An antibody Fv against a halobacterial output domain-containing protein

A surface that sets greasy side chains among histidines, charged groups and an open strand edge poses a mixed chemical problem: a partner must cover the nonpolar atoms while compensating the polar ones for the water they lose. Such a site was presented here to an antibody Fv by a halobacterial output domain-containing protein from Halobacteria. All structures and binding outcomes below were computed predictions, and none was measured.

The target, possibly one domain of the full protein: MTDPPDDEIVHRTLETDREQPVVQIAEVVAELEGKSHEQLTTTYEHLDHVLEYLFTTPPVPEAQVEITFSYEGYRITVEQDGSAQFVKT

The starting Fv: VH: EVQLVESGGGVVQPGGSLRLSCAASGFTFDDYKMSWIRQAPGKGLEWVSGIIISIDAVYYRDSVKGRFTISRDNSRKTLYLQMNSLRAEDTAVYYCARSLTTSPVPNGFGYWGQGTTVTVSS VL: DIVMTQTPLSLPVTPGEPASISCRSNQDLLYKDGDNLLEWYLQKPGQSPRLLIYKASNRASGVPDRFSGSGAGTDFTLRISRVEAEDVGVYYCMQSVNFLPTFGQGTKVDIK

Structure prediction before any mutation:
Amino acid sequence: MTDPPDDEIVHRTLETDREQPVVQIAEVVAELEGKSHEQLTTTYEHLDHVLEYLFTTPPVPEAQVEITFSYEGYRITVEQDGSAQFVKT
Amino acid sequence: EVQLVESGGGVVQPGGSLRLSCAASGFTFDDYKMSWIRQAPGKGLEWVSGIIISIDAVYYRDSVKGRFTISRDNSRKTLYLQMNSLRAEDTAVYYCARSLTTSPVPNGFGYWGQGTTVTVSS
Amino acid sequence: DIVMTQTPLSLPVTPGEPASISCRSNQDLLYKDGDNLLEWYLQKPGQSPRLLIYKASNRASGVPDRFSGSGAGTDFTLRISRVEAEDVGVYYCMQSVNFLPTFGQGTKVDIK
Repeated sequence: MTDPPDDEIVHRTLETDREQPVVQIAEVVAELEGKSHEQLTTTYEHLDHVLEYLFTTPPVPEAQVEITFSYEGYRITVEQDGSAQFVKT
Repeated sequence: EVQLVESGGGVVQPGGSLRLSCAASGFTFDDYKMSWIRQAPGKGLEWVSGIIISIDAVYYRDSVKGRFTISRDNSRKTLYLQMNSLRAEDTAVYYCARSLTTSPVPNGFGYWGQGTTVTVSS
Repeated sequence: DIVMTQTPLSLPVTPGEPASISCRSNQDLLYKDGDNLLEWYLQKPGQSPRLLIYKASNRASGVPDRFSGSGAGTDFTLRISRVEAEDVGVYYCMQSVNFLPTFGQGTKVDIK
């Protein structure tokens, strides 16, 4: 019986007008892991630039773009409106 | 010299699967964005999927989400496209393409392979 | 999707004469850094596409200077100042202002 429970997917909303979106992701992962975000990598220039681009180049509403990447033991999918899903790997 | 060589195309029935490969050489594989772009017979170009290799970030056009998976093997300098649940409208020549520069933002497709043909028919 | 519309779709040319291809988008292609994220490609018969122009007006490496791009916002033009026989093929514009690149439908350039 395969039953992937919905609680394996953590939903959060990132602030799309805030700089350094990797810091926001680190804050969420730290909360989920019971750690300080200072224990996680928060300087990741390439990912920051990609996410900043994602948030500043909105699509037409019918074609919501998403990008999926790995960070600190999580597979994360982020949409242009800031909606994010975190799945522990 | 930058080279991209696609392989893995073939003829399959609807609902079937294929895995495309793109062997890359002549550049630092990890530094670039790569994409699959397809062209149906007698039609124009359509972007399918992309990857930002340095951060393993992937994205897809809506019509292939959940059916296609882009991936890579850095040690073999090879890009892949796993295509599942294939449909007649997926029939096309599939090109592998590399970004013009290493910038994480879009800057066009500076290098293209010769393409591999996928035919989905009964 | 951002819709890219090319005109004309078929362009018979005489070698030595100029040619122009228009590309129009239904949305502004101006990125926040001031660049217009619009590319031009040529697909010669039996070949893969080749990048000609990026960011509306910059020639890619190895592209002859008879090719030039111009325009901004939603209206763009590719110009060939003196067409040569080797310029035959299908020309595509593409927007890259968002993660979902889209191409125009193509302009087939042929010798008369």

Residues are numbered sequentially along each chain, not by an antibody convention. In the starting model, heavy-chain CDR-H2 reached from the target's helical residues His46, Leu47 and Val50 to its strand at Ile67 and Thr68. CDR-H3 and the light-chain loops CDR-L1 and CDR-L3 gathered around target Tyr53. Each mutant was made from the best design up to that point, called the working design.

Mutant 1. Introducing heavy-chain Ser54Tyr was predicted to lower binding to the target. The serine, in CDR-H2, had formed a hydrogen bond with target His46, whereas tyrosine merely rested against that residue. Tyrosine carries its hydroxyl much farther from the backbone, and ring contact was apparently a poor substitute for the short polar link. Serine was kept.

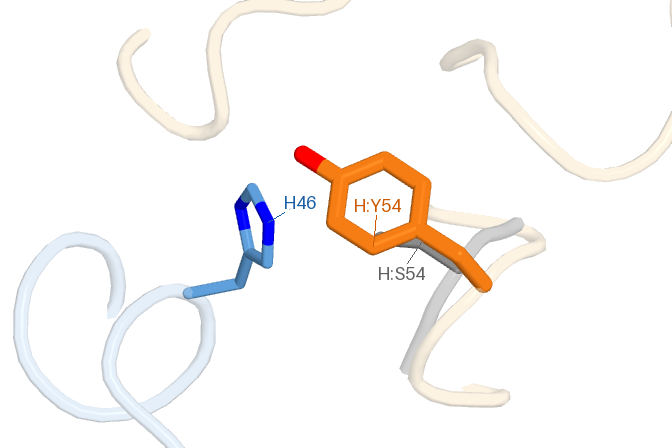
Heavy-chain Ser54Tyr beside target His46, with the old side chain in gray, the new one in orange and the target residue in blue. These views use one predicted model apiece and draw its polar contacts as dashes; the description keeps to bonds found in a majority of the models.

Mutant 2. Heavy-chain Ser54Leu was, relative to the working design, likely to be highly detrimental to modelled binding. Leucine has no side-chain group that could reproduce the hydrogen bond to target His46. The mutant could not be placed reliably, so its contacts were unknown, but both rejected changes suggested a preference for a small polar residue here.

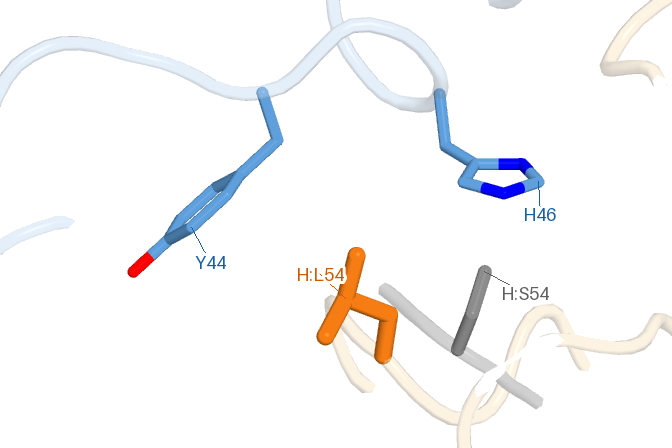
Heavy-chain Ser54Leu with target Tyr44 and His46.

Mutant 3. The light-chain Phe99Val change compromised predicted affinity. From CDR-L3, phenylalanine had spanned target Val50, Tyr53, Leu54, Val65 and Ile67, while valine no longer reached Val50 or Ile67. Heavy-chain Ser54 also lost its bond to target His46, and heavy-chain Ile55 its contacts with His46 and Val50, although light-chain Lys32 gained a salt bridge to target Glu52. The large ring probably helped seat the whole Fv, and it was retained.

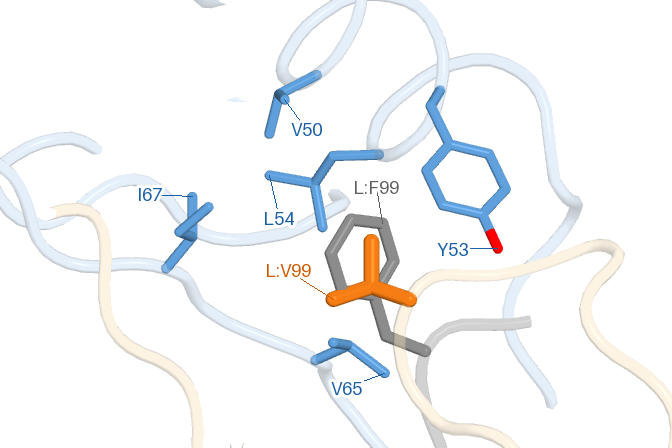
Light-chain Phe99Val among target Val50, Tyr53, Leu54, Val65 and Ile67.

Mutant 4. Introducing light-chain Val97Leu and Asn98Ser together was predicted to raise binding. In CDR-L3, Val97 had only grazed target Tyr53 and Thr57. Leucine lay against Thr57, and its backbone took over the hydrogen bond to Tyr53 formerly made by the backbone of Asn98, while the new serine met target Pro59. The loop seemed to fit more closely, though neither change could be credited alone. Both entered the working design.

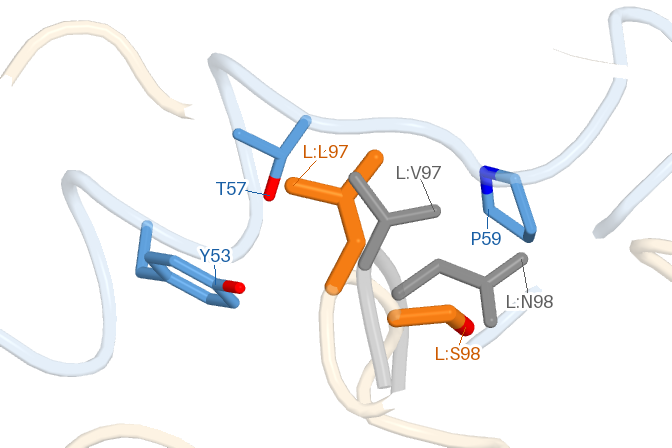
Light-chain Val97Leu and Asn98Ser with target Tyr53, Thr57 and Pro59.

Mutant 5. Light-chain Leu100Asn was likely beneficial for computed binding, relative to the working design. This CDR-L3 position touched target Val65 both before and after the change. A polar amide had replaced a hydrocarbon of similar size without any new hydrogen bond to the target, so the contacts did not explain the gain. Asparagine was carried forward.

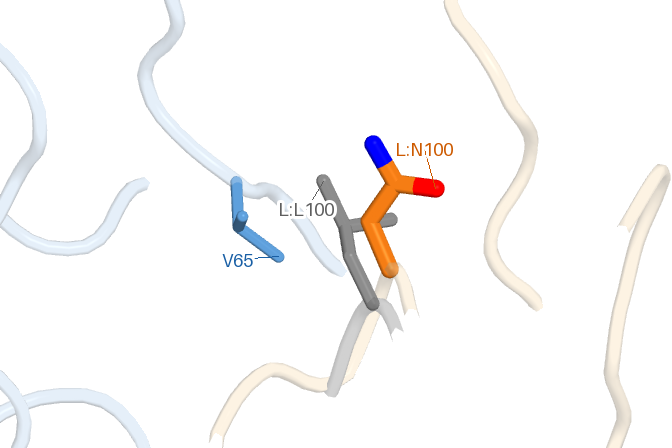
Light-chain Leu100Asn next to target Val65.

Mutant 6. The heavy-chain Tyr59Arg change severely compromised predicted affinity. The CDR-H2 tyrosine had lain against Ile67 on the target's strand, and with arginine no dependable arrangement of the complex emerged. A flexible, charged side chain was plausibly a poor cover for isoleucine. Tyrosine stayed.

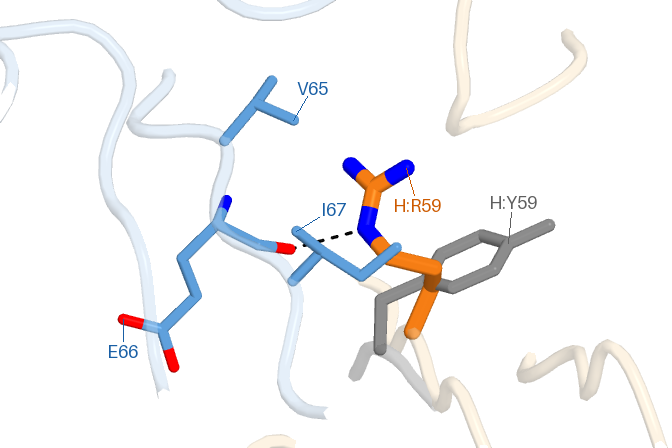
Heavy-chain Tyr59Arg with target Val65, Glu66 and Ile67.

Mutant 7. Introducing heavy-chain Asp56Leu was predicted to lower binding sharply. The CDR-H2 aspartate had held target Arg75 through both a backbone hydrogen bond and a salt bridge, and leucine preserved only the former. Loss of the charge pair was the likeliest cause, and a contact gained between light-chain Phe99 and target Ile67 did not make up for it. The change was discarded.

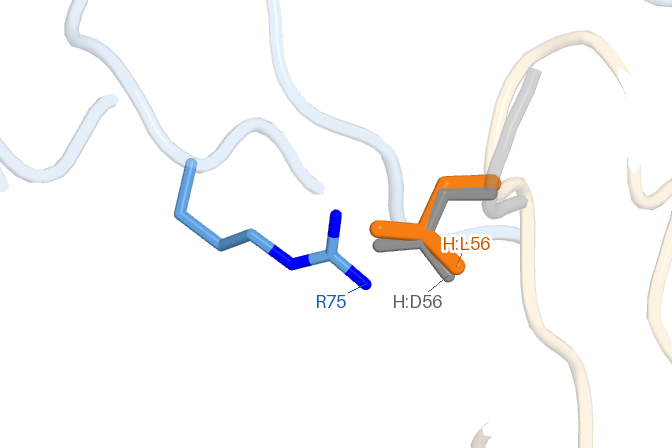
Heavy-chain Asp56Leu beside target Arg75.

Mutant 8. Heavy-chain Pro106Ser was expected to be strongly detrimental to binding, relative to the working design. The CDR-H3 proline had pressed against target Tyr53, which serine scarcely reached, although the backbone of light-chain Ser96 gained a hydrogen bond to that tyrosine. Proline offers a nonpolar face to aromatic rings and also stiffens a loop, and either property may have mattered. It was kept.

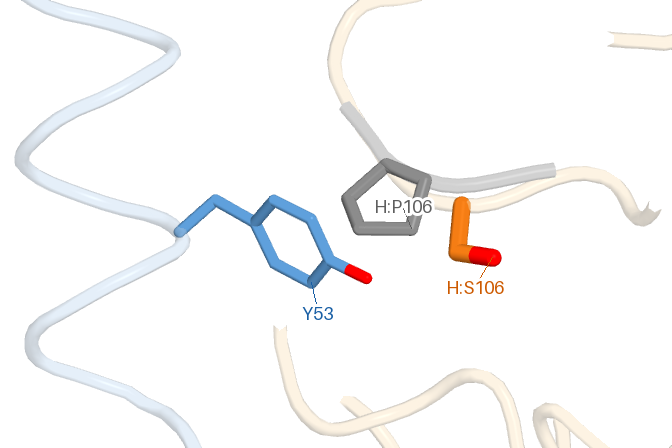
Heavy-chain Pro106Ser next to target Tyr53.

Mutant 9. The paired changes heavy-chain Asp56Tyr and light-chain Lys32Arg greatly compromised modelled affinity. Tyrosine kept the backbone bond to target Arg75 but lost the salt bridge, while arginine in CDR-L1 brushed target Thr56 as lightly as lysine had. Heavy-chain Lys65 traded its salt bridge with target Glu66 for a hydrogen bond to the Gln64 backbone. Heavy-chain Ile55 left target Val50, and CDR-H3 gained contacts with His46 and His49. The parallel with mutant 7 pointed to the missing aspartate, but the two changes were not separated. Neither was adopted.

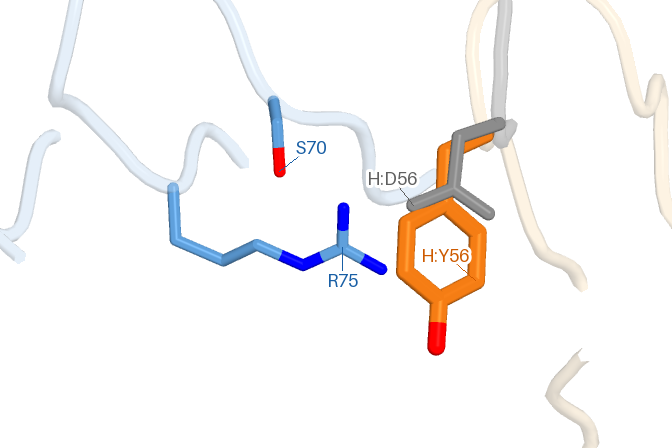
Heavy-chain Asp56Tyr with target Ser70 and Arg75.

Mutant 10. Introducing heavy-chain Ile55Arg was predicted to lower binding by a wide margin. This CDR-H2 isoleucine had nestled among target Tyr44, Leu47 and Val50. The mutant's position on the target was uncertain, but placing a charge in so nonpolar a patch would presumably strip it of water with little in return. Isoleucine remained.

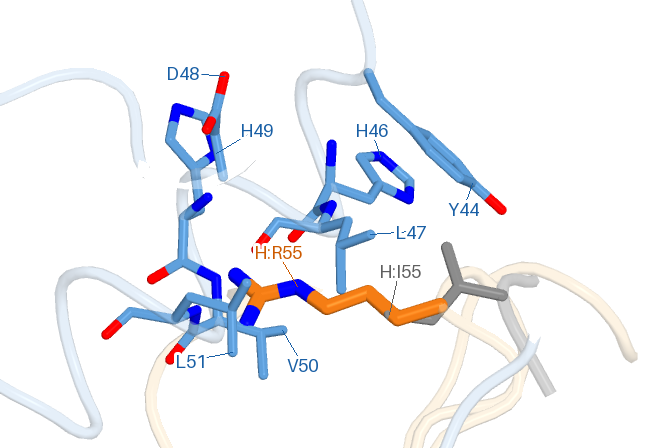
Heavy-chain Ile55Arg, superimposed on the earlier design's pose, with target residues including Tyr44, His46, Leu47 and Val50.

Mutant 11. Heavy-chain Tyr59Asp was likely very detrimental to computed binding. Contact with target Ile67 gave way to a marginal approach to Glu66, and new contacts from heavy-chain Pro104 to target His46 and His49 did not compensate. Like charges may have repelled, but since arginine had also fared badly, loss of the ring was the simpler explanation. The working design was unchanged.

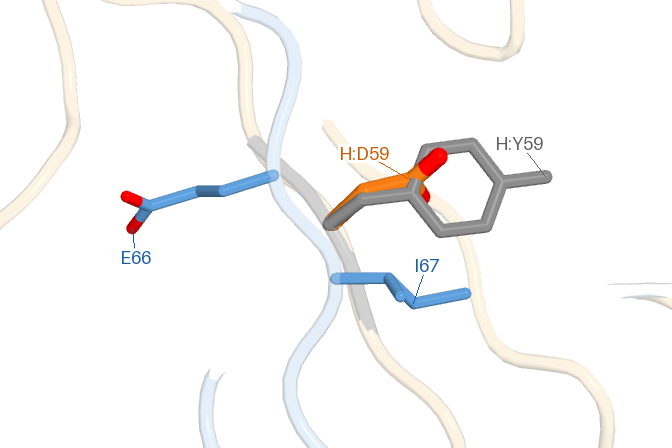
Heavy-chain Tyr59Asp beside target Glu66 and Ile67.

Mutant 12. The light-chain Tyr31His change boosted predicted affinity. Histidine in CDR-L1 lay against target Tyr53, as tyrosine had. The new contacts arose in the heavy chain, where Pro104 met target His46 and His49, and Val105 also met His49. The smaller ring may have allowed CDR-H3 to settle closer to the helical surface. Histidine joined the working design.

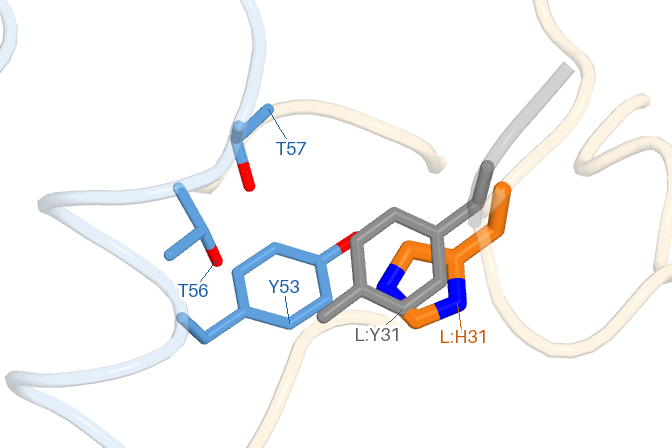
Light-chain Tyr31His with target Tyr53, Thr56 and Thr57.

Mutant 13. Introducing heavy-chain Ala57His and Val58Tyr was predicted to lower binding steeply. In CDR-H2, alanine had skimmed target Ile67, Thr68 and Phe69, while valine had touched Thr68 and formed a backbone-to-backbone hydrogen bond with it. The double mutant yielded no trustworthy placement. Added bulk may have prevented the close approach that backbone pairing requires, though either change could have been responsible. Both were dropped.

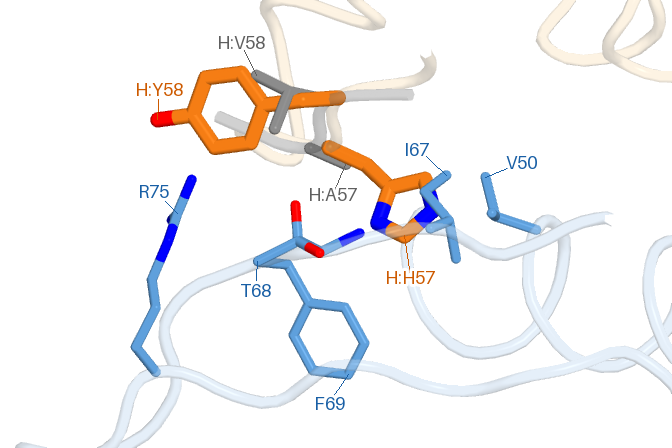
Heavy-chain Ala57His and Val58Tyr, superimposed on the earlier design's pose, with target Val50, Ile67, Thr68, Phe69 and Arg75.

Mutant 14. Heavy-chain Tyr59Gly was expected to be highly detrimental to binding, relative to the working design. Where tyrosine had covered target Ile67, glycine made only glancing contact with it and with Glu66, and the Fv shifted. Heavy-chain Ile52 and Ile55 left target Val50, and heavy-chain Ser54 lost its bond to His46. Heavy-chain Lys65, Thr102 and Pro104 found new contacts with target Gln64, His46 and Glu45, respectively. The tyrosine appeared to help position all of CDR-H2, and it was retained.

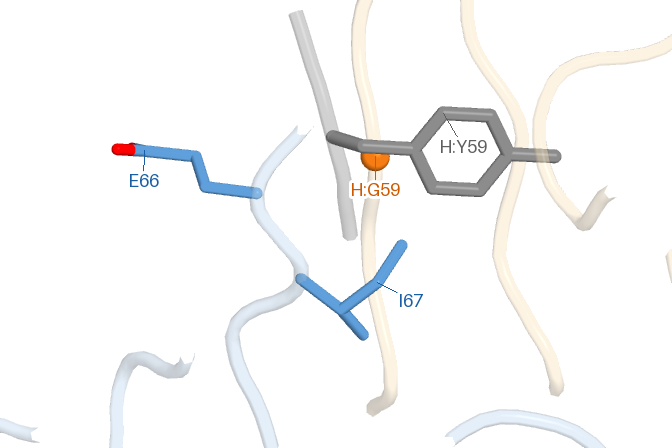
Heavy-chain Tyr59Gly with target Glu66 and Ile67.

Mutant 15. The light-chain Asn100Leu change spared predicted affinity. The restored leucine only grazed target Val65, against which asparagine had rested. This reversal of mutant 5 carried no clear cost, so the earlier advantage was perhaps fragile, or dependent on a background that had since acquired light-chain His31. Asparagine stayed in place.

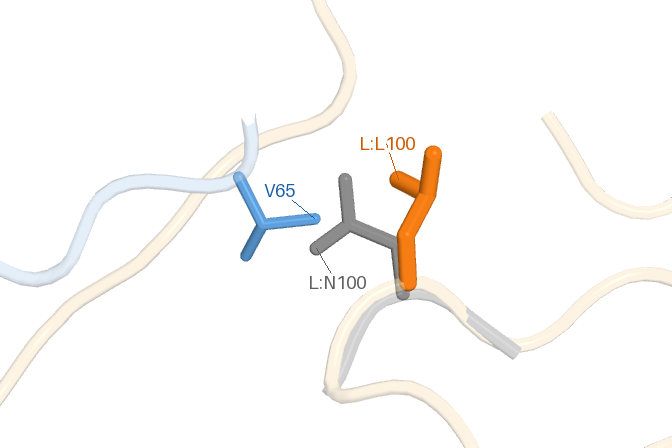
Light-chain Asn100Leu beside target Val65.

Mutant 16. Introducing light-chain Asn100Ile was predicted to leave binding essentially intact. Isoleucine contacted target Val65 as asparagine had. An amide and two hydrocarbons had now performed alike in this background, which suggested that polarity mattered little here. The change was not adopted.

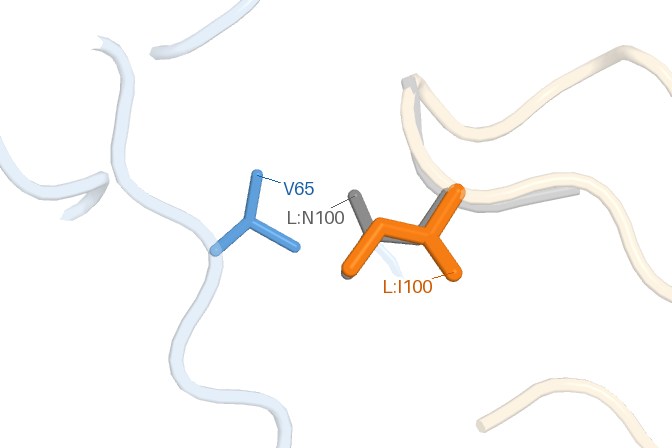
Light-chain Asn100Ile next to target Val65.

Mutant 17. Heavy-chain Lys33Leu was likely beneficial for modelled binding, relative to the working design. Neither residue at this CDR-H1 position made a persistent contact with the target. Elsewhere, heavy-chain Val105 gained contact with target Val50, and light-chain Asn100 parted from target Val65. The benefit was presumably indirect, perhaps through altered support for CDR-H3. Leucine was kept.

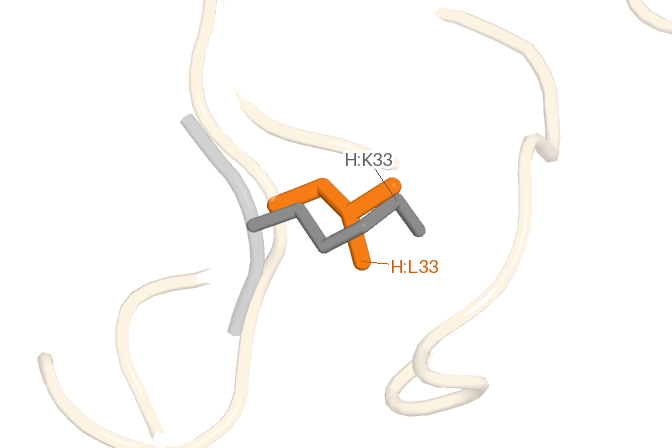
Heavy-chain Lys33Leu, with no target residue near enough to be drawn.

Mutant 17 was the best design overall. It combined heavy-chain Lys33Leu with light-chain Tyr31His, Val97Leu, Asn98Ser and Leu100Asn. It was predicted to bind far better than the starting Fv, and its interface was modelled with confidence.

Its sequence: VH: EVQLVESGGGVVQPGGSLRLSCAASGFTFDDYLMSWIRQAPGKGLEWVSGIIISIDAVYYRDSVKGRFTISRDNSRKTLYLQMNSLRAEDTAVYYCARSLTTSPVPNGFGYWGQGTTVTVSS VL: DIVMTQTPLSLPVTPGEPASISCRSNQDLLHKDGDNLLEWYLQKPGQSPRLLIYKASNRASGVPDRFSGSGAGTDFTLRISRVEAEDVGVYYCMQSLSFNPTFGQGTKVDIK

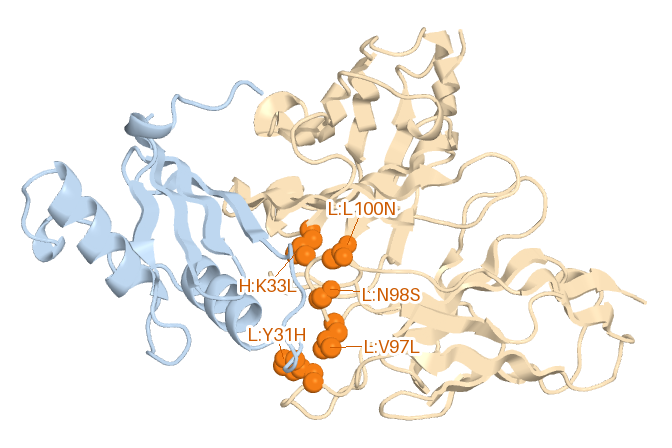
The whole final complex, with the target in pale blue, the Fv in pale orange and the side chains that differ from the start as orange spheres.

Over the target's helical face, the predictions favored nonpolar and aromatic cover. Heavy-chain Ile55 lay on target Tyr44, Leu47 and Val50, and the large ring of light-chain Phe99 bridged helix and strand. Target Tyr53 was best served by proline at heavy-chain 106 and by histidine rather than tyrosine at light-chain 31, with the light-chain Leu97 and Ser98 pair alongside. Away from direct contact, leucine was preferred to lysine at heavy-chain 33, while light-chain 100 tolerated several medium-sized side chains.

Along the strand, the predictions favored tyrosine at heavy-chain 59 and the compact heavy-chain Ala57 and Val58, the latter paired with the backbone of target Thr68. Among polar residues, they favored a small hydrogen-bonding serine at heavy-chain 54 for target His46 and an acidic aspartate at heavy-chain 56. The case for heavy-chain Asp56 and Tyr59 rested on their mutants, since neither was among the final model's main contacts. The changes to avoid were those that put charge on the nonpolar patches, removed the rings covering them, gave up the serine's hydrogen bond or the aspartate's charge, or crowded the strand edge.